Fitting a nanobody to an oligopeptidase A N-terminal domain

The surface this nanobody covers is mostly helical. One stretch mixes glutamates with small and medium hydrophobic side chains, and beside it lies a more basic stretch that runs through a short loop. It belongs to the target, an oligopeptidase A N-terminal domain-containing protein from Pentapetalae. All structures and binding effects described here are computed, not measured.

Target sequence: MASEDNPLLADFNFPPYDVIEAKHVSPGIRSLLKKLEIDLVELETTVEPTWPKLVEPLERIIDRLSVVWGMVNHLNAVKDSPELRSAIKDVQPDKVDFQLRLSHSKPIYDAFKAIQESSDWETLTDARKRVVEG

Starting nanobody: QVQLQESGGGLVQPGGSLRLSCAASGFTIIDGYMYWVRQAPGEGREWVSVIEKNSDDTYYADSVKGRFTIARDNVKNTLYLLMDSLKSDDTAVYYCAALVYDDEDKMYNQHWGQGTQVTVSS

The predicted pose of the binder on its target:
Amino acid sequence: MASEDNPLLADFNFPPYDVIEAKHVSPGIRSLLKKLEIDLVELETTVEPTWPKLVEPLERIIDRLSVVWGMVNHLNAVKDSPELRSAIKDVQPDKVDFQLRLSHSKPIYDAFKAIQESSDWETLTDARKRVVEG
Amino acid sequence: QVQLQESGGGLVQPGGSLRLSCAASGFTIIDGYMYWVRQAPGEGREWVSVIEKNSDDTYYADSVKGRFTIARDNVKNTLYLLMDSLKSDDTAVYYCAALVYDDEDKMYNQHWGQGTQVTVSS
């Protein structure tokens, strides 16, 4: 069930909580993590220490995971079930492994350090500086 | 010292095939994220394909899916890219790359080969 048919991965203005079921969680999260791994490799391949080439694509990766994982947590909060809890336990290690992989990427780490050391650092807004530092 | 050495590039007609090789030393190839990147004249780098560490899971850019195959030979410590149905748009320098965990800095470090030229021309 790692397909574009999974409602957890659908593109929408409102989360489709009435059609998302526990059976969608494991295959949906695993499919998402595969897509995000590809995006991360692409970023590592082409990274430059500038806002458009580093921060924007990295934010898209992080935000996509946060939105989908947030939908899973919300569903769990409003419709708790043994099946949903089991699905979450099943995929949470994979999600955590991706986050650790991302946080330990030397090319990304070096690009953030280069932004902080660049002449452009002093012109960034406080919000953008917090993204670089975080 | 991690080193990656590509070979197998050359001139080929449209519709033809090539096999690129990347000999790795200084680490065991199955322990790395191994991938191919290409760069056409005047263009930025474009990732082509990746094979995950400790896995047979492979991924391809849409532009090459169905035509290219990435493979790993753990005995020879060599990465391959089998390219079929080549088009003029595939003309580029092809780089072997690896993301390898380093115990000293506890980071995944990126390593690049020197590249091999692939030219698809009638």

Each chain is numbered sequentially, without an antibody scheme. At the start, the binder's CDR1, CDR2 and framework lie mainly along the target helix from Lys34 to Thr45, while CDR3 meets the region around target His104. Each design is made from the best one so far, called the reference, and compared with it. Mutations always refer to the binder.

What does Asn109→His do in CDR3, where the asparagine rests against target Lys106? The design scores about level with the reference and is not kept. Histidine meets the same lysine, so either polar side chain seems to serve.

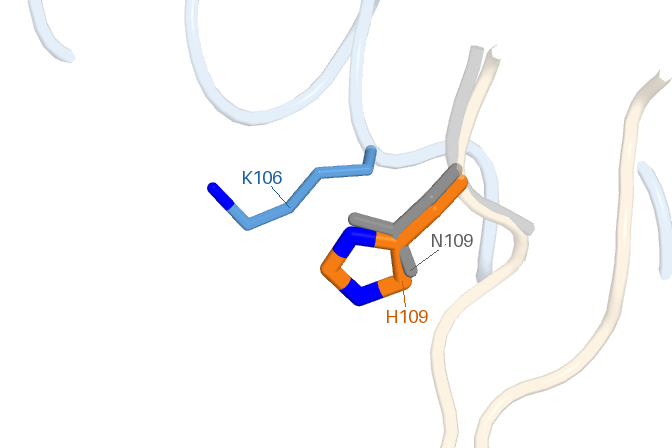
Asn109→His beside target Lys106, with the old side chain in gray, the new one in orange and the target in blue. In every panel, a dashed line is a polar contact in that particular model; a bond that most other predictions lack is treated as absent in the text.

What about Glu52→Leu/Lys106→Arg/Asn109→His? In CDR2, Glu52 grazes target Glu37, while in CDR3, binder Lys106 brushes target His104 and Asn109 rests on target Lys106. The calculation favors this design, which becomes the reference. Leu52 lightly touches target Glu37 and Ile38, and the other two positions keep their partners. Removing a negative charge near an acidic helix may help, but that mutation is not tested alone.

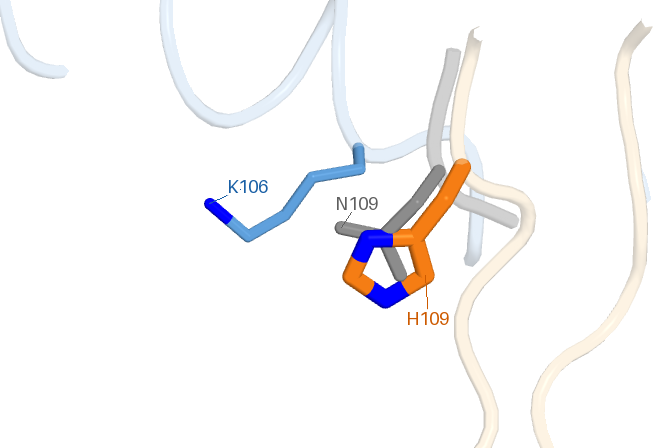
The Asn109→His mutation of this design, with target Lys106.

How does Leu52→Val/Tyr59→Leu/Leu99→Asp fare? Leu52 skims target Glu37 and Ile38, Tyr59 in CDR2 lies against Ile38, and Leu99 in CDR3 sits on target Glu44 and Pro107. It scores far below the reference, and the model cannot place the binder reliably. An aspartate near target Glu44 could be repelled, though the smaller side chains in CDR2 may also matter.

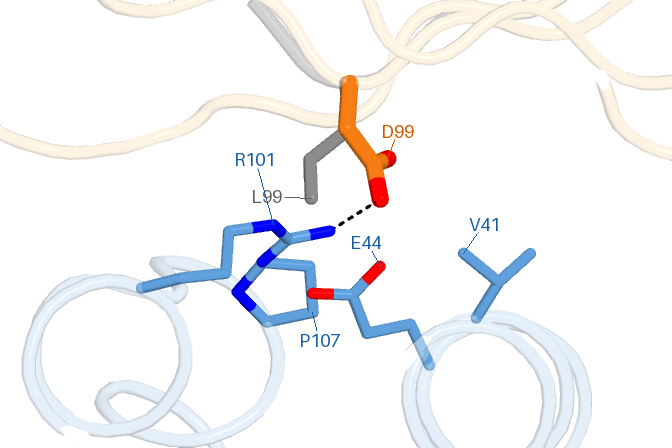
Leu99→Asp with target Val41, Glu44, Arg101 and Pro107.

What follows from Ile30→Tyr/Val100→Arg, at CDR1 and CDR3 positions that make no lasting contact with the target? By the model, the design is more likely to bind, and both mutations are carried forward. Neither new side chain settles on the target, but binder Tyr33 gains a hydrogen bond to target Arg101. One or both mutations may act indirectly, by adjusting the loops.

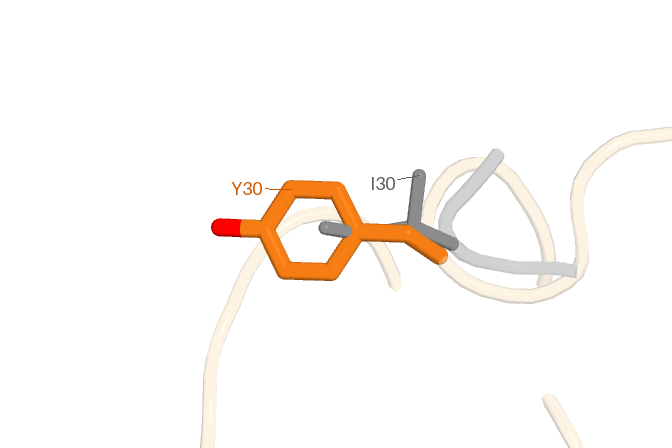
Ile30→Tyr, with no target residue near enough to draw.

How is Val50→Trp/Tyr108→Asp received? Val50 in CDR2 just reaches target Ile38 and Val41. Tyr108 in CDR3 lies against target Arg101 and His104, and its backbone hydrogen-bonds to the backbone of target His104 and Lys106. The calculation strongly disfavors the pair and finds no dependable bound arrangement. Crowding at position 50 and loss of the ring at 108 are both plausible causes.

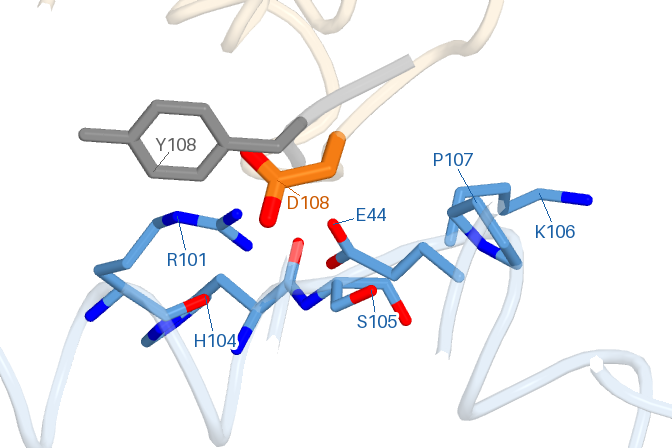
Tyr108→Asp laid onto the earlier design's pose, with target residues including Arg101, His104 and Lys106.

What happens with Leu99→Ile, which moves the branch point of a side chain touching target Glu44 and Pro107? This design scores above the reference and replaces it. Ile99 keeps the contact with Glu44 but not with Pro107, and binder Leu52 now rests on target Lys34. Since size and hydrophobicity are much the same, the gain probably comes from shape, perhaps through a small shift in how the binder sits.

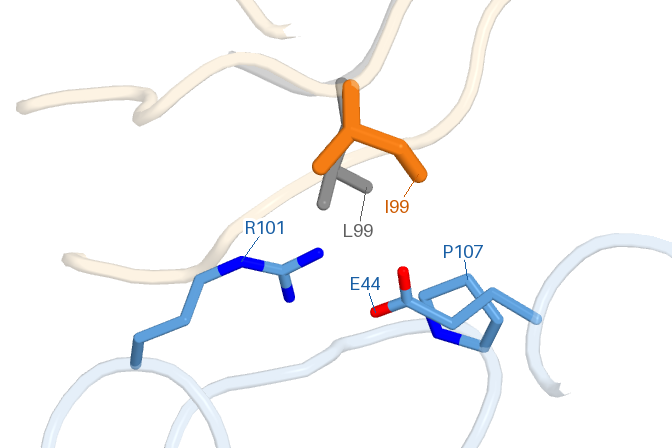
Leu99→Ile with target Glu44, Arg101 and Pro107.

Where does Leu52→Phe/Ser55→Thr/Glu104→Asp land? Leu52 touches target Lys34, whereas binder Ser55 in CDR2 and Glu104 in CDR3 have no steady partner on the target. It scores below the reference. Phe52 spreads over target Lys34, Glu37 and Ile38, and binder Tyr59 reaches Lys34, but binder Tyr33 loses its contact with target Val41 and its hydrogen bond to Arg101. The larger ring may win its contacts at the expense of Tyr33, although the other mutations cannot be ruled out.

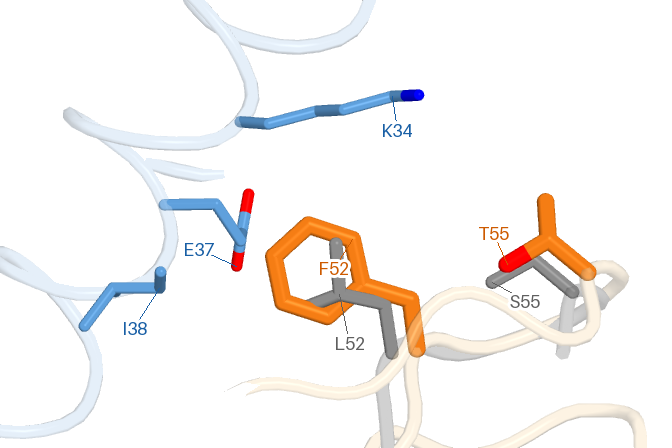
Leu52→Phe/Ser55→Thr with target Lys34, Glu37 and Ile38.

And Leu52→Lys alone, which puts a positive charge where leucine meets target Lys34? The model finds this design less likely to bind. Lys52 forms a salt bridge with target Glu37, and binder Tyr59 picks up Lys34. However, binder Tyr33 no longer lies against target Glu37 and Val41 or hydrogen-bonds to Arg101. The new charge pair apparently does not repay what its neighbor gives up.

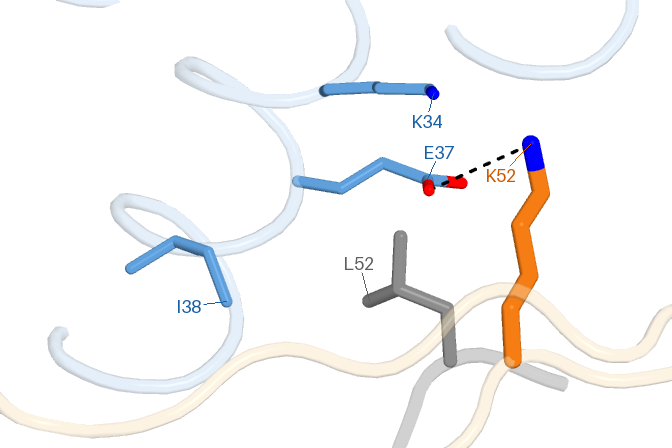
Leu52→Lys with target Lys34, Glu37 and Ile38.

What does Ile99→Lys bring, given that the isoleucine sits against target Glu44? The design falls far below the reference, with no reliable placement on the target. Lysine might seem a natural partner for glutamate, but target Arg101 is also close, and enclosing a charge in an interface costs it its surrounding water. The site probably needs a hydrophobic side chain.

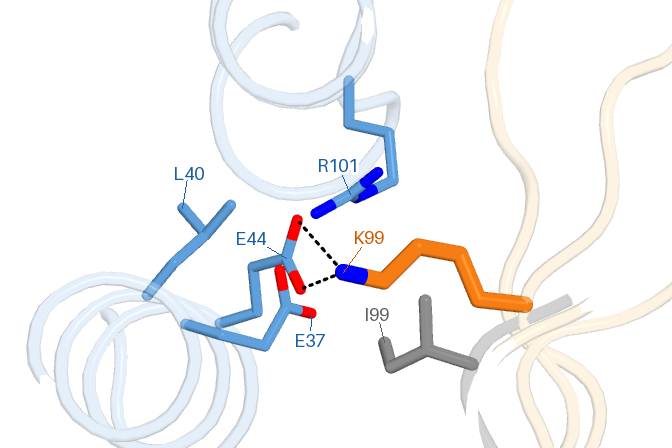
Ile99→Lys with target Glu37, Leu40, Glu44 and Arg101.

How does the wider CDR3 change Ile99→Lys/Met107→Gln/Tyr108→Asp compare? Ile99 meets target Glu44, Met107 nestles among target His104, Lys106 and Tyr109, and Tyr108 covers target Arg101 and His104 while pairing with the target backbone. It is heavily disfavored, and its bound arrangement is uncertain. Lys99 alone already causes a large drop, so this says little about the other two mutations.

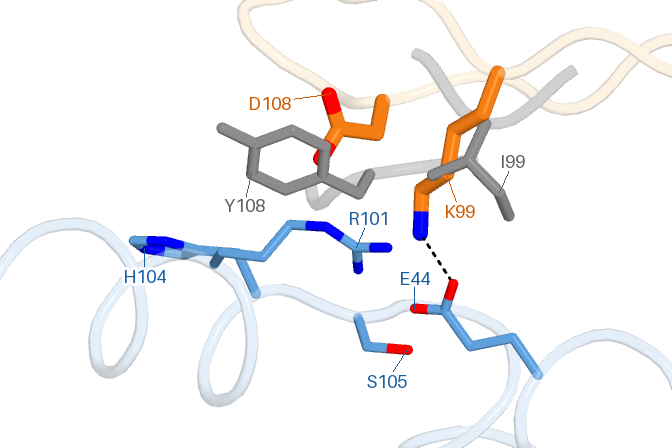
Tyr108→Asp/Ile99→Lys with target Glu44, Arg101, His104 and Ser105.

What does Val50→Trp do by itself, now that the valine rests on target Ile38? By the model, binding becomes far less likely. Trp50 touches target Glu37, Ile38 and Val41, binder Ile99 reaches Val41, and binder Tyr35 and Gln110 hydrogen-bond to target Thr45. Yet binder Val37 leaves Thr45, Tyr33 loses its hydrogen bond to target Arg101, and Gln110 loses its bond to the backbone of target Glu44. The bulky ring seems to push the binder into a poorer fit despite the added contacts.

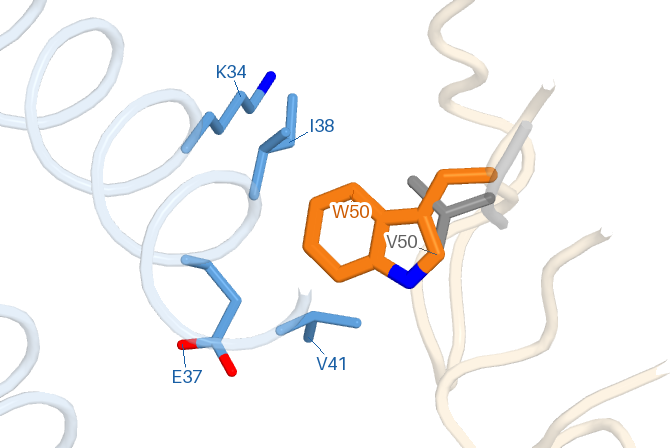
Val50→Trp with target Lys34, Glu37, Ile38 and Val41.

What comes of Leu52→Asn/Tyr59→Leu/Tyr108→Asp? Leu52 lies on target Lys34, Tyr59 on target Ile38, and Tyr108 along target Arg101, His104 and Lys106. The design scores far below the reference, and no trustworthy complex emerges. It removes aromatic or hydrophobic surface from both parts of the interface, a likely cost that cannot be assigned to any one mutation.

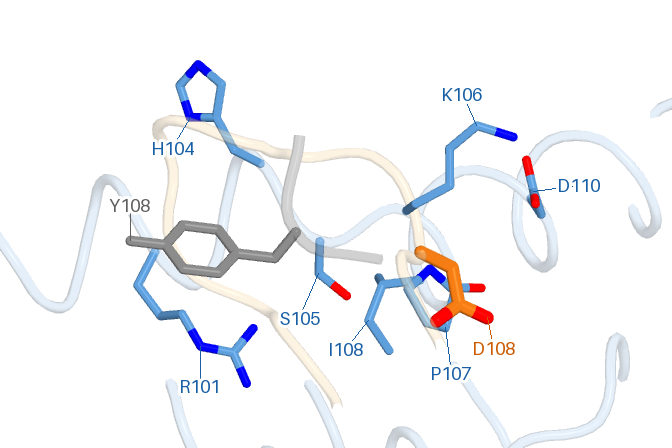
Tyr108→Asp laid onto the earlier design's pose, near target residues including Arg101, His104, Lys106 and Pro107.

How does Tyr33→Lys/Ile99→Asp turn out? Tyr33 in CDR1 lies against target Glu37, Val41 and Arg101 and hydrogen-bonds to the charged ones, while Ile99 touches target Glu44. The calculation strongly disfavors it. Lys33 still touches Val41 and forms salt bridges with Glu37 and Glu44, but it sits near the positive Arg101, and Asp99 sits near the negative Glu44. Other contacts shift too, and binder Asp57 loses its salt bridge to target Lys34. On this surface of mixed charge, repulsion may outweigh the new attractions.

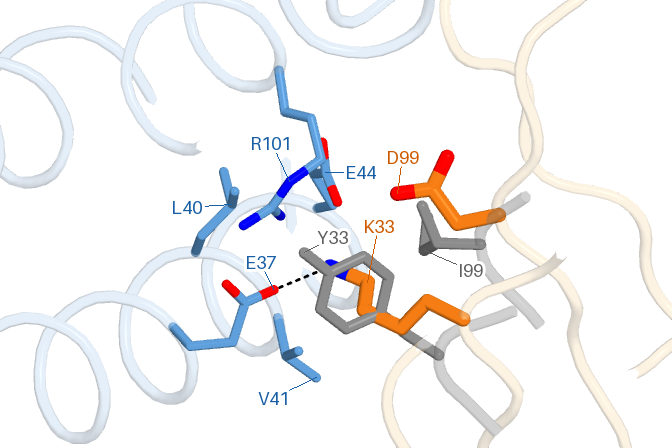
Tyr33→Lys/Ile99→Asp with target Glu37, Leu40, Val41, Glu44 and Arg101.

What about Tyr33→Ala/Leu52→Gln, where the tyrosine spans target Glu37, Val41 and Arg101 and the leucine meets target Lys34? This design is far less likely to bind, by the model, which cannot settle on a placement. Alanine has neither the ring nor the hydroxyl of tyrosine, which is a probable cause, though Gln52 may contribute.

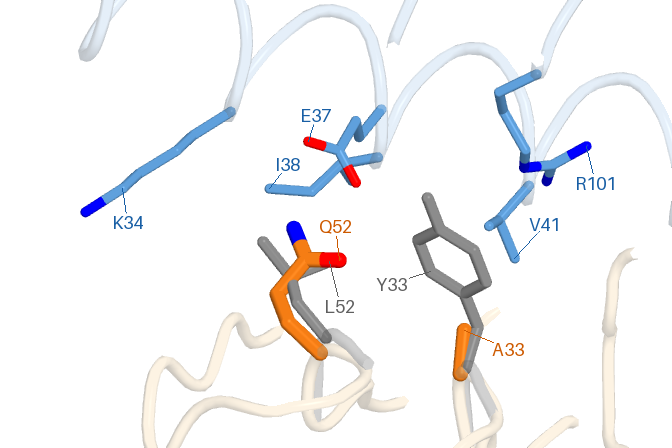
Tyr33→Ala/Leu52→Gln laid onto the earlier design's pose, with target Lys34, Glu37, Ile38, Val41 and Arg101.

What is the effect of Arg100→Glu, a charge reversal at a position with no steady target contact? The calculation has no real preference, so Arg100 stays. Glutamate also makes no lasting contact, which suggests that the earlier gain from Ile30→Tyr/Val100→Arg does not depend on a positive charge here.

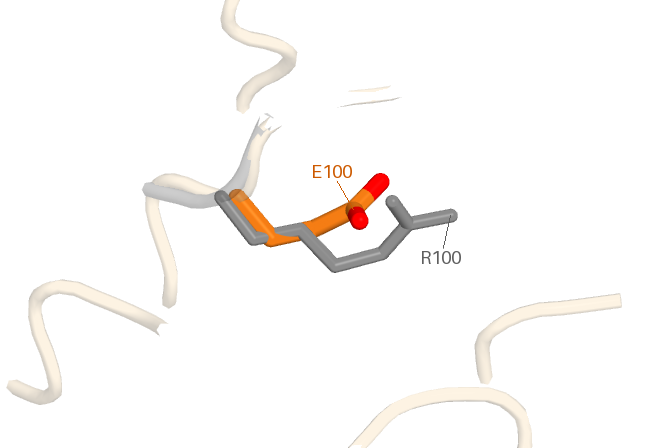
Arg100→Glu, with no target residue close enough to show.

How does the model respond to Asp31→Asn, which neutralizes a CDR1 residue that has no regular partner on the target? The design scores about the same, and the reference stands. Asparagine finds no partner either, so this charge appears to matter little.

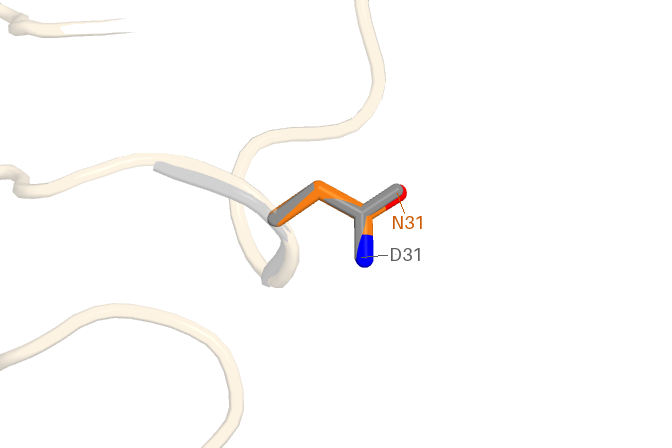
Asp31→Asn, with no target residue within drawing distance.

What does Leu52→Asn/Ile99→Leu/Tyr108→Leu yield? Leu52 touches target Lys34, Ile99 touches target Glu44, and Tyr108 runs along target Arg101, His104 and Lys106. It scores far below the reference and has no dependable bound position. Earlier references carry Leu99 and still form an interface, so suspicion falls more on Asn52, Leu108 or the combination.

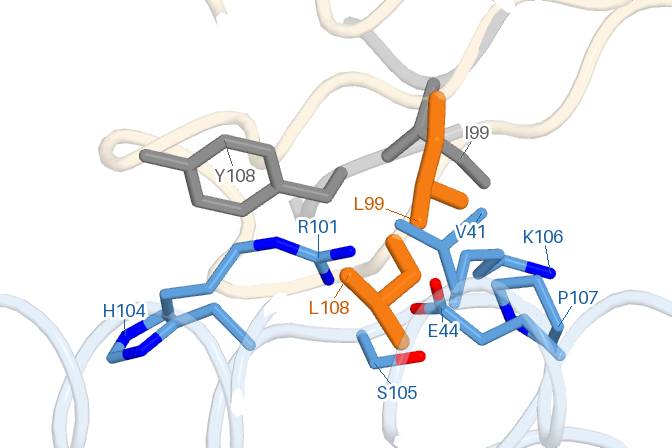
Tyr108→Leu/Ile99→Leu laid onto the earlier design's pose, with target residues including Glu44, Arg101, His104 and Pro107.

The best design overall is the one completed by Leu99→Ile. It carries Ile30→Tyr/Glu52→Leu/Leu99→Ile/Val100→Arg/Lys106→Arg/Asn109→His, scores far above the starting nanobody and has a confidently predicted interface.

Final nanobody: QVQLQESGGGLVQPGGSLRLSCAASGFTIYDGYMYWVRQAPGEGREWVSVILKNSDDTYYADSVKGRFTIARDNVKNTLYLLMDSLKSDDTAVYYCAAIRYDDEDRMYHQHWGQGTQVTVSS

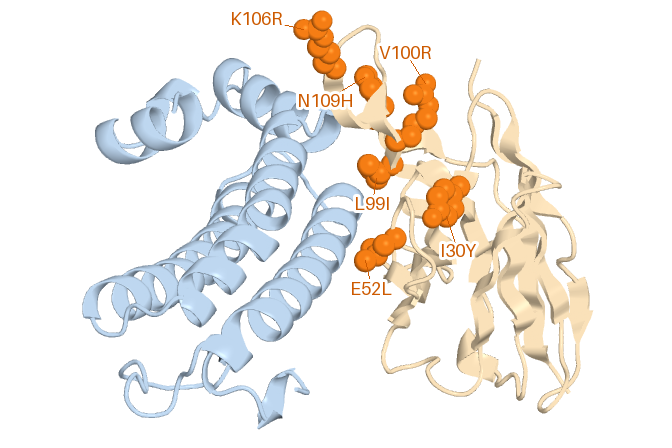
The whole final complex, with the target in pale blue, the binder in pale orange and the side chains that differ from the start as orange spheres.

On this target, the predictions favor a binder that covers the helix with hydrophobic side chains and adds well-placed polar contacts. Binder Tyr33 links target Glu37, Val41 and Arg101 through its ring and hydroxyl, with binder Tyr35 also on Val41. Binder Trp47, Val50 and Tyr59 surround target Ile38, binder Val37 and Trp112 cover target Thr45, and binder Leu52 and Asp57 meet target Lys34, the aspartate through a salt bridge. In CDR3, Met107, Tyr108 and His109 lie along target His104 and Lys106, with Tyr108 pairing backbone to backbone, and Gln110 bonds to the backbone of target Glu44. Every design that replaces Tyr33, Tyr59 or Tyr108 scores far lower, so keeping these rings is prudent, although none is changed alone.

The calculation prefers a small side chain at binder position 50, leucine at 52 and a branched hydrophobic residue at 99, with isoleucine ahead of leucine. Positions 31 and 100 tolerate the charge changes tried. The predictions argue against great bulk at 50, lysine and possibly phenylalanine at 52, and lysine and probably aspartate at 99. Above all, they disfavor new contacts, even salt bridges, that come at the cost of those around Tyr33.